The binder covered a largely helical surface of a MarR family transcriptional regulator, where nonpolar side chains lay among basic and acidic ones. All structures and outcomes described here were predicted by a model, and experiments might show different effects on binding.

Target sequence: MNSADVRARAREVRDIADSVRAVVWSLRRFGERQIGLEPLPHSEFEVIRTVSDHPSITVSDVARMLGLQPSNVSTTVRRLVDRGLIERSPDARDGRSVRLRLTPKATRHKKMIESVWVDGVREQLHAMTPDEVDLLVKAAPLFRRLASMT

Starting binder sequence: DEALEDAFDDRFLKRYREIRRSSRLGRRDGRGLIAAYARFRDSPEGDRLIRSILRSSRGNIEAAAERVVDLLLRRLR

Structure prediction before any mutation:
């Protein structure tokens, strides 16, 4: 691979990263305008997402996965319990630890937010050709792979 | 019943999308409907009312969802 090929690839990678970021920002703005629910602080959002992805996870496991102190996670969980978004249950294997899950309220809000995002994407796809839509459909698994970065 | 509530939420979201697309109701009329529904579903009064509407509709989820959408739209006007 020569220097021109390396530079062209570098520009293509930057364009992909910039384009993905632009889509994320557009979906966020669209969702905020359509939904009207108060957005969560970043720390609360991170915990909600982790619990959603790992039902029955413990505070210790959340702290480990997020690289946070268990006391900070406990404080955030308490706030989410107070907001009715997370509930605790005793760990059947260890009665001193608790397991976390989303409440029905949180699950409902998540479903509504996701439905709005899908609708926003659908509207944009209506302005595209069938071939362009097909390209994006085929690219969806690749975007999921990109999202696995930590 | 969580399955019944999920079906109700799905019917509401379907109707919300139809309202958003309709030129007569406009995107302006649909703004705030999600938040209004969320607040309604989060309240004890809303929960009781949904159960009452479902009973009177004999479990017809589509009819019940239409009644709730109509109620919320009137409150937003």
């Amino acid at each position: 691979m020569n220097s021109a090929d390396v530079r062209a690839r570098a520009r293509e990678v930057r364009d992909i990263a910039d384009s993905v970021r632009a889509v994320v920002w557009s979906l966020r703005r669209f969702g905020e305008r359509q939904i009207g629910l108060e957005p969560l602080p970043h720390s609360e959002f991170e915990v909600i997402r982790t619990v959603s992805d790992h039902p029955s996870i413990t505070v210790s496991d959340v702290a480990r996965m997020l690289g946070l102190q268990p006391s900070n996670v406990s404080t955030t969980v308490r706030r989410l319990v107070d907001r009715g978004l997370i509930e605790r249950s005793p760990d059947a294997r260890d009665g001193r630890s608790v397991r976390l899950r989303l409440t029905p309220k949180a699950t409902r809000h998540k479903k509504m937010i996701e439905s709005v995002w899908v609708d926003g994407v659908r509207e944009q796809l209506h302005a595209m050709t069938p071939d362009e839509v097909d390209l994006l459909v085929k690219a969806a698994p690749l975007f999921r792979r990109l999202a696995s970065m930590t | 019943d969580e399955a019944l509530e999920d079906a109700f939420d799905d019917r509401f979201l379907k109707r919300y999308r139809e309202i958003r697309r309709s030129s007569r109701l406009g995107r302006r009329d649909g703004r705030g409907l999600i938040a209004a529904y969320a607040r309604f579903r989060d309240s004890p009064e809303g929960d009781r009312l949904i159960r009452s509407i479902l009973r009177s509709s004999r479990g017809n989820i589509e009819a019940a969802a239409e009644r709730v959408v109509d109620l919320l739209l009137r409150r937003l006007r």

The 77-residue minibinder met the target with its first two helices. Binder Leu13, Ile34 and Tyr37 gathered around target Met112. Binder Asp10 and Asp42 formed salt bridges with target Lys111 and Arg108, respectively, while binder Arg20 paired with target Asp119 and Glu123. Each candidate was made from, and compared with, the best design so far, called the reference. All substitutions were in the binder.

## Candidate 1: Gly32

Glycine 32, which grazed target Gln34 from helix 2, was changed to alanine. The substitution was predicted to be neutral and was not kept. Ala32 made no lasting contact with the target, and shifts elsewhere, including binder Tyr16 moving its hydrogen bond from target Gln34 to Asp119, brought no net gain.

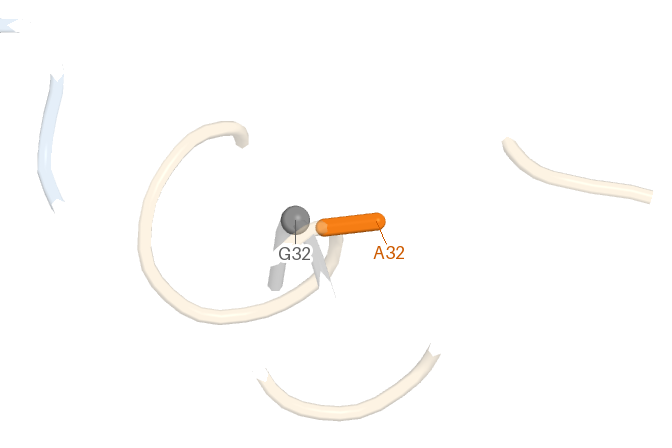
Glycine 32 to alanine, with the old residue gray and the new one orange; target residues, blue in close-ups, are too distant to appear. Dashes in these pictures mark polar contacts in a single prediction; some don't hold up in repeat predictions, and the text doesn't count them.

## Candidate 2: Arg31

Arginine 31, in helix 2 and without a stable target contact, was changed to glutamate. The candidate ranked about level with the reference, which stood. Glu31 only brushed target Arg33 and Gln34, probably too lightly for the reversed charge to matter.

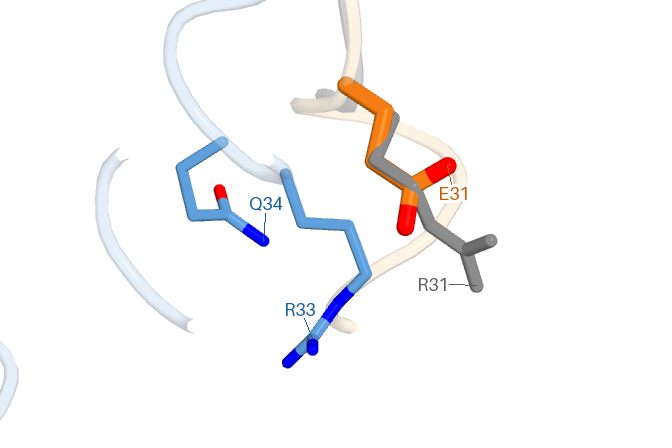
Arginine 31 to glutamate, with target Arg33 and Gln34.

## Candidate 3: Leu13

Leucine 13, which lay against target Lys111, Met112 and Ser115, was changed to proline. Predicted affinity fell sharply, and the model could not place the binder reliably. Proline lacks a backbone amide hydrogen, so it probably distorted helix 1 as well as removing leucine's packing.

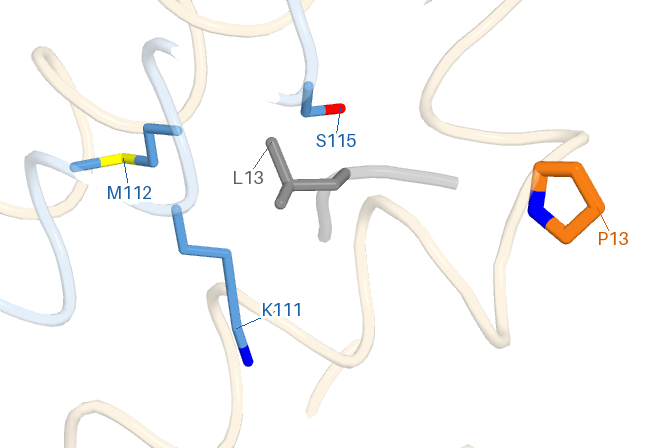
Leucine 13 to proline, with target Lys111, Met112 and Ser115.

## Candidate 4: Asn60

Asparagine 60, in a loop away from the target, was changed to aspartate. This was predicted to be tolerated but offered no advantage and was dropped. Asp60 also stayed outside the interface, which likely explained the indifference to its charge.

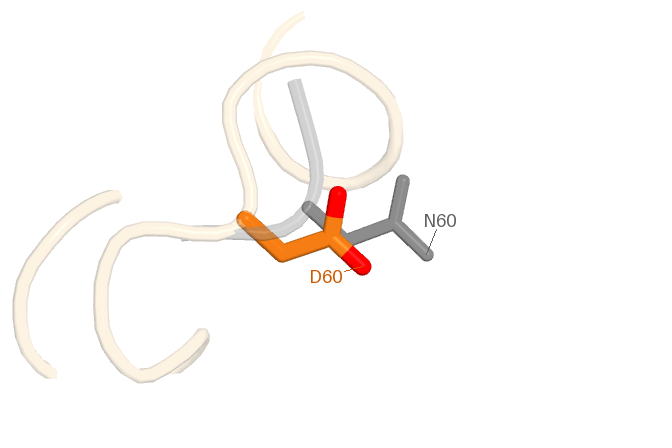
Asparagine 60 to aspartate, with no target residue close enough to draw.

## Candidate 5: Asp42

Aspartate 42 in helix 2 was changed to alanine. Besides its salt bridge to target Arg108, it had rested against Lys105 and hydrogen-bonded to His109. The substitution was predicted to be severely damaging, and no dependable binding mode emerged. Alanine can make neither polar interaction, suggesting that the carboxylate anchored the binder to this basic patch.

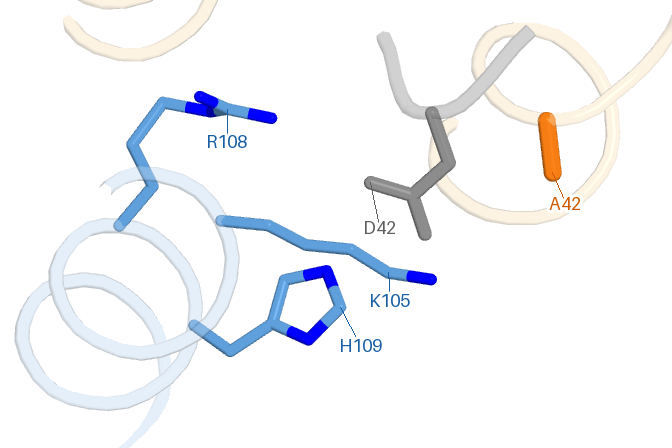
Aspartate 42 to alanine, with target Lys105, Arg108 and His109.

## Candidate 6: Arg41

Arginine 41 in helix 2, which leaned on target Arg108 despite their shared positive charge, was changed to tyrosine. By the model, the candidate was less likely to bind, and its placement was uncertain. Removing the repulsion was evidently not enough, perhaps because a rigid ring fitted less well than a flexible chain.

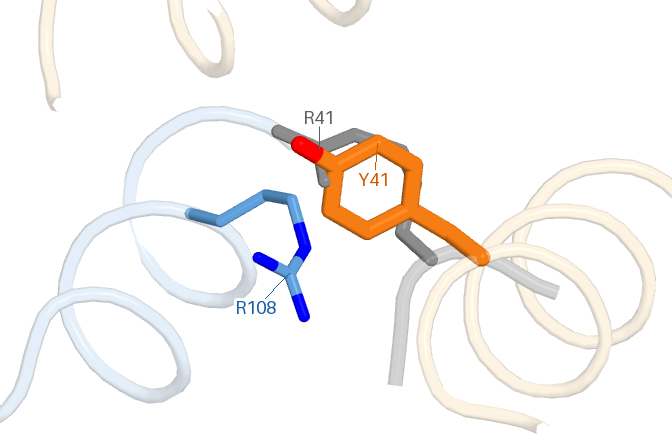
Arginine 41 to tyrosine, with target Arg108.

## Candidate 7: Gly32

Glycine 32, at the fringe of target Gln34, was changed to glutamine. Predicted affinity was essentially unchanged, and glycine was retained. Gln32 found no steady partner, although binder Arg31 gained a hydrogen bond to target Gln34 as binder Tyr16 switched to target Asp119. As with alanine, the side chain here seemed to contribute little.

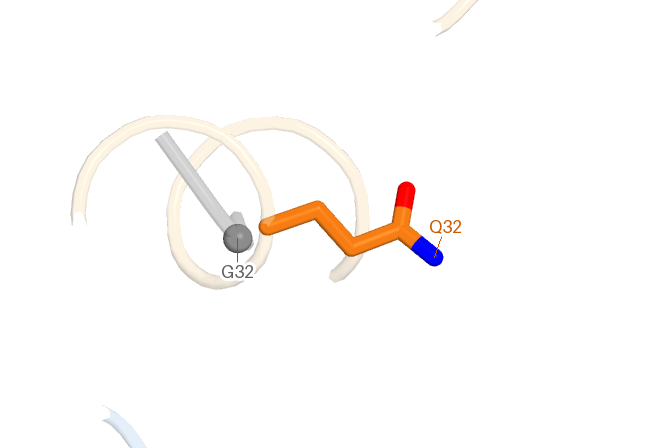
Glycine 32 to glutamine, with no target residue within drawing range.

## Candidate 8: Leu13

Leucine 13, seated against target Lys111, Met112 and Ser115, was changed to tyrosine. The candidate ranked worse and yielded no well-defined complex. Tyrosine is compatible with a helix, so the likelier problem was fitting its large ring into leucine's space.

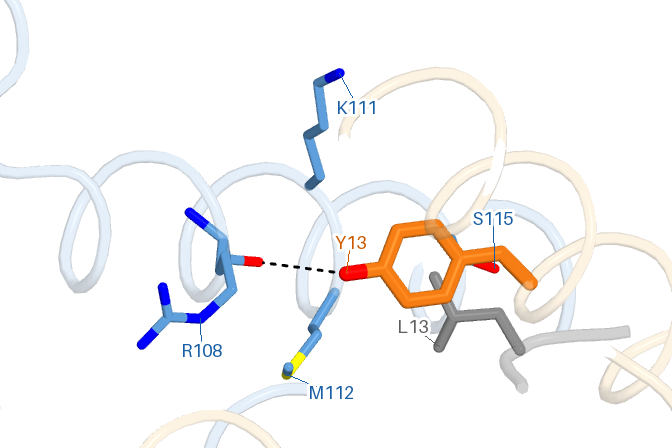
Leucine 13 to tyrosine, with target Arg108, Lys111, Met112 and Ser115.

## Candidate 9: Asp9, Arg20 and Ala38

This candidate combined aspartate 9 to serine, arginine 20 to histidine and alanine 38 to lysine. Asp9 had touched target Arg108, and Ala38 target Leu37. Arg20 had lain along target Phe30 and Gln34 while pairing with Asp119 and Glu123.

The set was predicted to be strongly deleterious, leaving the binder's position unresolved. The shorter, mostly uncharged histidine probably could not sustain the salt bridges, and lysine may have crowded the interface, but the effects could not be separated.

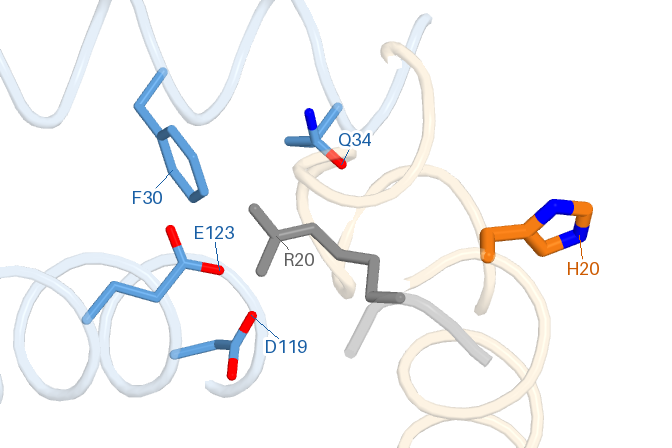
Arginine 20 to histidine, with target Phe30, Gln34, Asp119 and Glu123.

## Candidate 10: Tyr37, Ala65 and Asp70

Tyrosine 37 to phenylalanine was combined with alanine 65 to phenylalanine and aspartate 70 to arginine. Tyr37 had contacted target Met112, whereas the other two sat in helix 4, off the interface. Predicted affinity fell, and no reliable contacts could be assigned. Either the lost hydroxyl or a disturbed helix 4 could have been responsible.

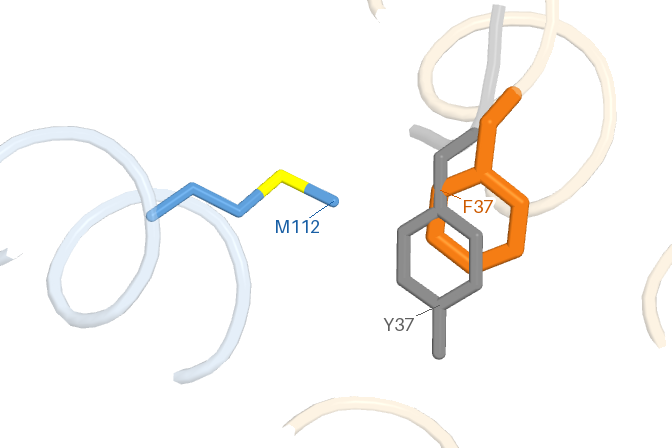
Tyrosine 37 to phenylalanine, with target Met112.

## Candidate 11: Arg21

Arginine 21, in helix 1 with no persistent target partner, was changed to lysine. The substitution was predicted to be neutral and was not carried forward. Lys21 preserved the charge and likewise left the target unengaged.

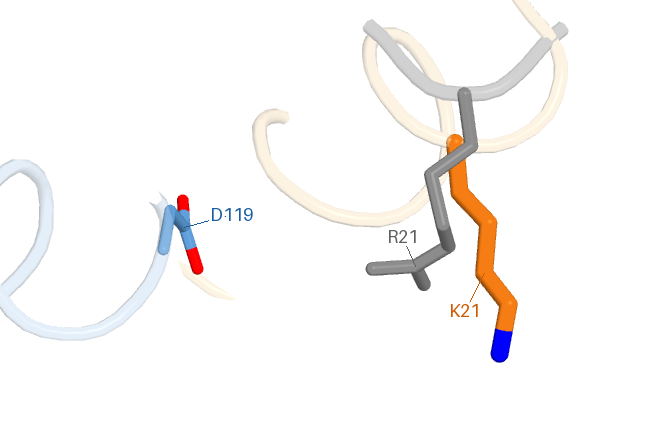
Arginine 21 to lysine, with target Asp119.

## Candidate 12: Arg27, Arg31 and Arg41

Helix 2 received arginine 27 to tyrosine, arginine 31 to isoleucine and arginine 41 to methionine. Only Arg41 had made steady contact, against the like-charged target Arg108. Predicted affinity rose greatly, and the candidate became the reference.

The binder shifted on the target. Tyr27 settled against target Asp119, Gly120 and Glu123, Ile31 against target Gln34 and Val116, and Met41 against target Arg108. Binder Glu5 gained a salt bridge to that arginine, while binder Leu13 lost touch with target Ser115. Added packing and reduced repulsion plausibly both helped, but no single substitution could be credited.

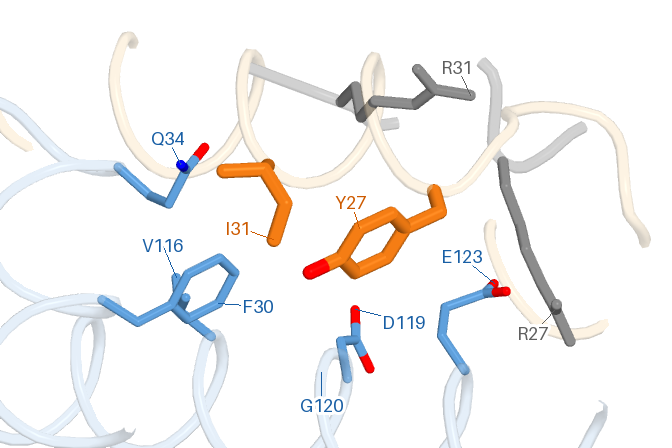
Arginine 27 to tyrosine and arginine 31 to isoleucine, with target Gln34, Val116, Asp119, Gly120 and Glu123.

## Candidate 13: Tyr27, Ala35 and Met41

The substitutions were tyrosine 27 to tryptophan, alanine 35 to arginine and methionine 41 to glutamate. Tyr27 had covered target Asp119, Gly120 and Glu123, while Ala35 met target Ile35 and Met41 met target Arg108. The candidate ranked far worse, with no trustworthy arrangement of the complex. Extra bulk at 27 or 35 may have outweighed any attraction between Glu41 and target Arg108.

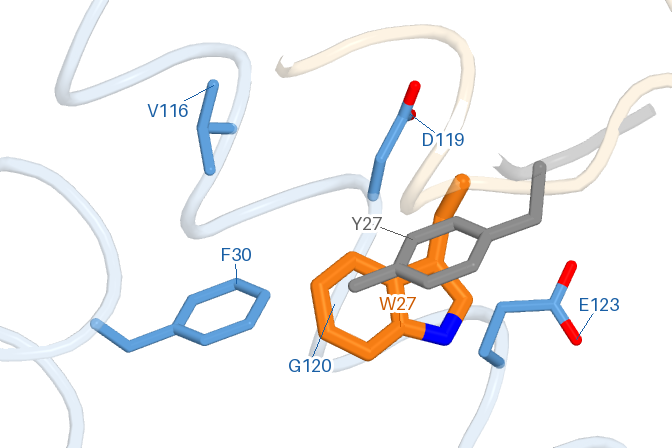
Tyrosine 27 to tryptophan, with target Phe30, Val116, Asp119, Gly120 and Glu123.

## Candidate 14: Asp6, Phe12 and Ile31

Aspartate 6 to arginine and phenylalanine 12 to serine, both in helix 1, accompanied isoleucine 31 to tryptophan. Asp6 had formed a salt bridge and a backbone hydrogen bond with target Lys111. Phe12 had touched target Met112, and Ile31 target Gln34 and Val116.

By the model, the candidate was much less likely to bind, and its orientation was unclear. Repulsion from target Lys111, lost nonpolar packing and an oversized ring were all possible causes.

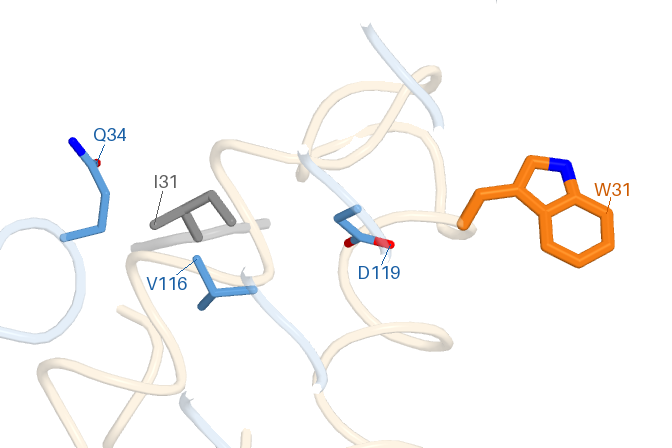
Isoleucine 31 to tryptophan, with target Gln34, Val116 and Asp119.

## Candidate 15: Ala65

Alanine 65, in helix 4 and clear of the target, was changed to isoleucine. The substitution was predicted to be beneficial and entered the reference. Ile65 did not reach the target either, so the contacts did not explain the gain.

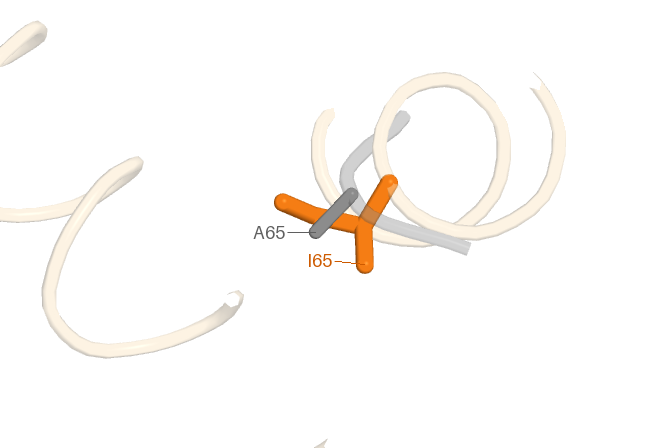
Alanine 65 to isoleucine, with no target residue near enough to show.

## Candidate 16: Leu13

Leucine 13, now resting on target Lys111 and Met112, was changed to phenylalanine. Predicted affinity fell steeply. Phe13 kept those contacts and reached target Ser115, but binder Phe12 and Tyr37 lost their hold on target Met112, even as binder Ala38 came against it. The ring apparently displaced its neighbors, consistent with the earlier setback for tyrosine.

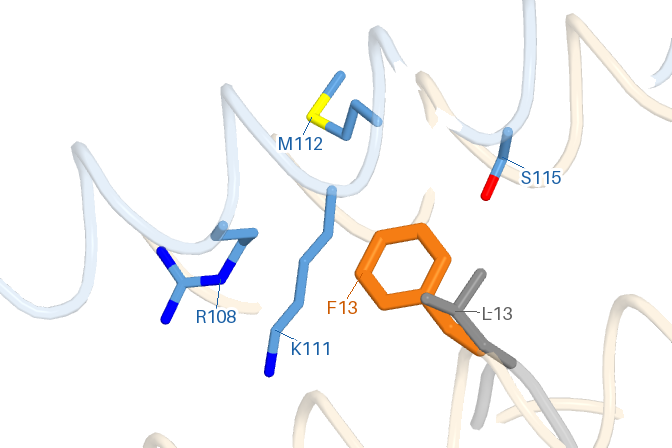
Leucine 13 to phenylalanine, with target Arg108, Lys111, Met112 and Ser115.

## Candidate 17: Glu2, Arg28 and Asp42

This candidate carried glutamate 2 to methionine, arginine 28 to methionine and aspartate 42 to proline. Glu2 had paired with target Arg101 and touched Pro104, Arg28 had no regular partner, and Asp42 had engaged target Lys105, Arg108 and His109.

The combination was predicted to be highly damaging, and the model did not settle on a complex. Losing Asp42 might have sufficed, given the result with alanine, although the other substitutions could have contributed.

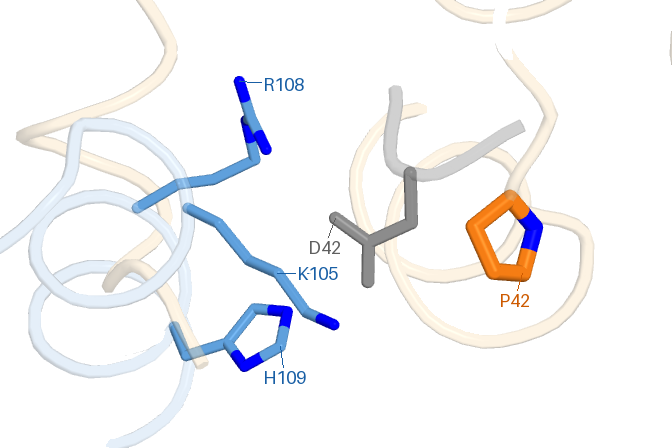
Aspartate 42 to proline, with target Lys105, Arg108 and His109.

## Candidate 18: Ala38

Alanine 38 in helix 2, by now only skimming target Arg108 and Met112, was changed to valine. This was predicted to be advantageous and was adopted into the reference. Val38 pressed against target Met112, and its extra methyl groups probably filled a gap in the nonpolar cluster.

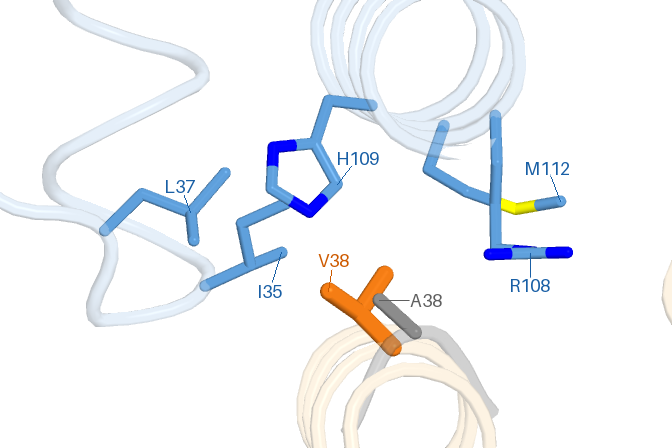
Alanine 38 to valine, with target Ile35, Leu37, Arg108, His109 and Met112.

## Candidate 19: Tyr27

Tyrosine 27, lying across target Asp119, Gly120 and Glu123, was changed to lysine. The candidate ranked worse, so tyrosine stayed. Lys27 formed a salt bridge with target Glu123 but no longer covered Asp119 or Gly120, and binder Ile31 parted from target Val116. The charge pair seemed a poor exchange for a flat ring over the surface left open by glycine.

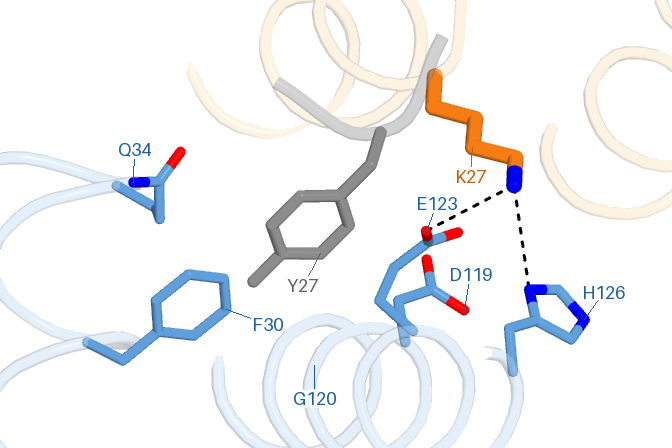
Tyrosine 27 to lysine, with target Phe30, Asp119, Gly120, Glu123 and His126.

## The resulting design

Candidate 18 was the best overall and ranked far better than the starting design, with a confidently modelled interface. It carried arginine 27 to tyrosine, arginine 31 to isoleucine, alanine 38 to valine, arginine 41 to methionine and alanine 65 to isoleucine.

Final binder sequence: DEALEDAFDDRFLKRYREIRRSSRLGYRDGIGLIAAYVRFMDSPEGDRLIRSILRSSRGNIEAAIERVVDLLLRRLR

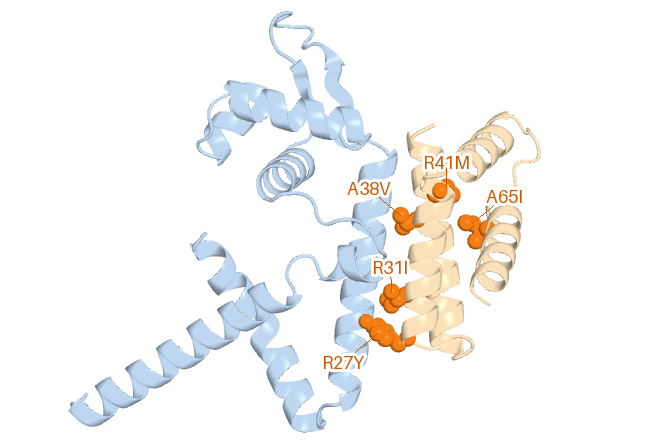
The final complex, with the target pale blue, the binder pale orange and side chains that differ from the start as orange spheres.

## What the predictions favored

The predictions favored a closely fitted nonpolar cluster around target Met112, supplied by binder Phe12, Leu13, Ile34, Tyr37 and Val38. Shape appeared to matter: valine improved on alanine at 38, whereas leucine outranked both aromatic replacements and proline at 13.

Along the target's basic side, the favored design presented acids. Binder Glu2 paired with target Arg101, binder Asp6 and Asp10 with target Lys111, and binder Glu5, Asp9 and Asp42 with target Arg108. Only Asp42 was tested alone, and its loss was very costly. Beside it, the best design had a flexible, uncharged methionine at 41, where tyrosine had fared poorly.

Near target Asp119 and Glu123, the predictions preferred tyrosine's broad packing at binder position 27 to lysine's complementary charge. Binder Tyr16 and Arg20 supplied polar bonds to target Asp119, and binder Ile31 added aliphatic contact with target Val116. Off the interface, isoleucine was favored at 65 for reasons unknown, while the substitutions tried at 21, 32 and 60 mattered little.

The predictions argued most clearly against disturbing binder Leu13, Tyr27 or Asp42. Less certainly, because the evidence came from combined substitutions, they also disfavored placing positive charge beside the target's basic patch or adding bulk at binder positions 27, 31 and 35.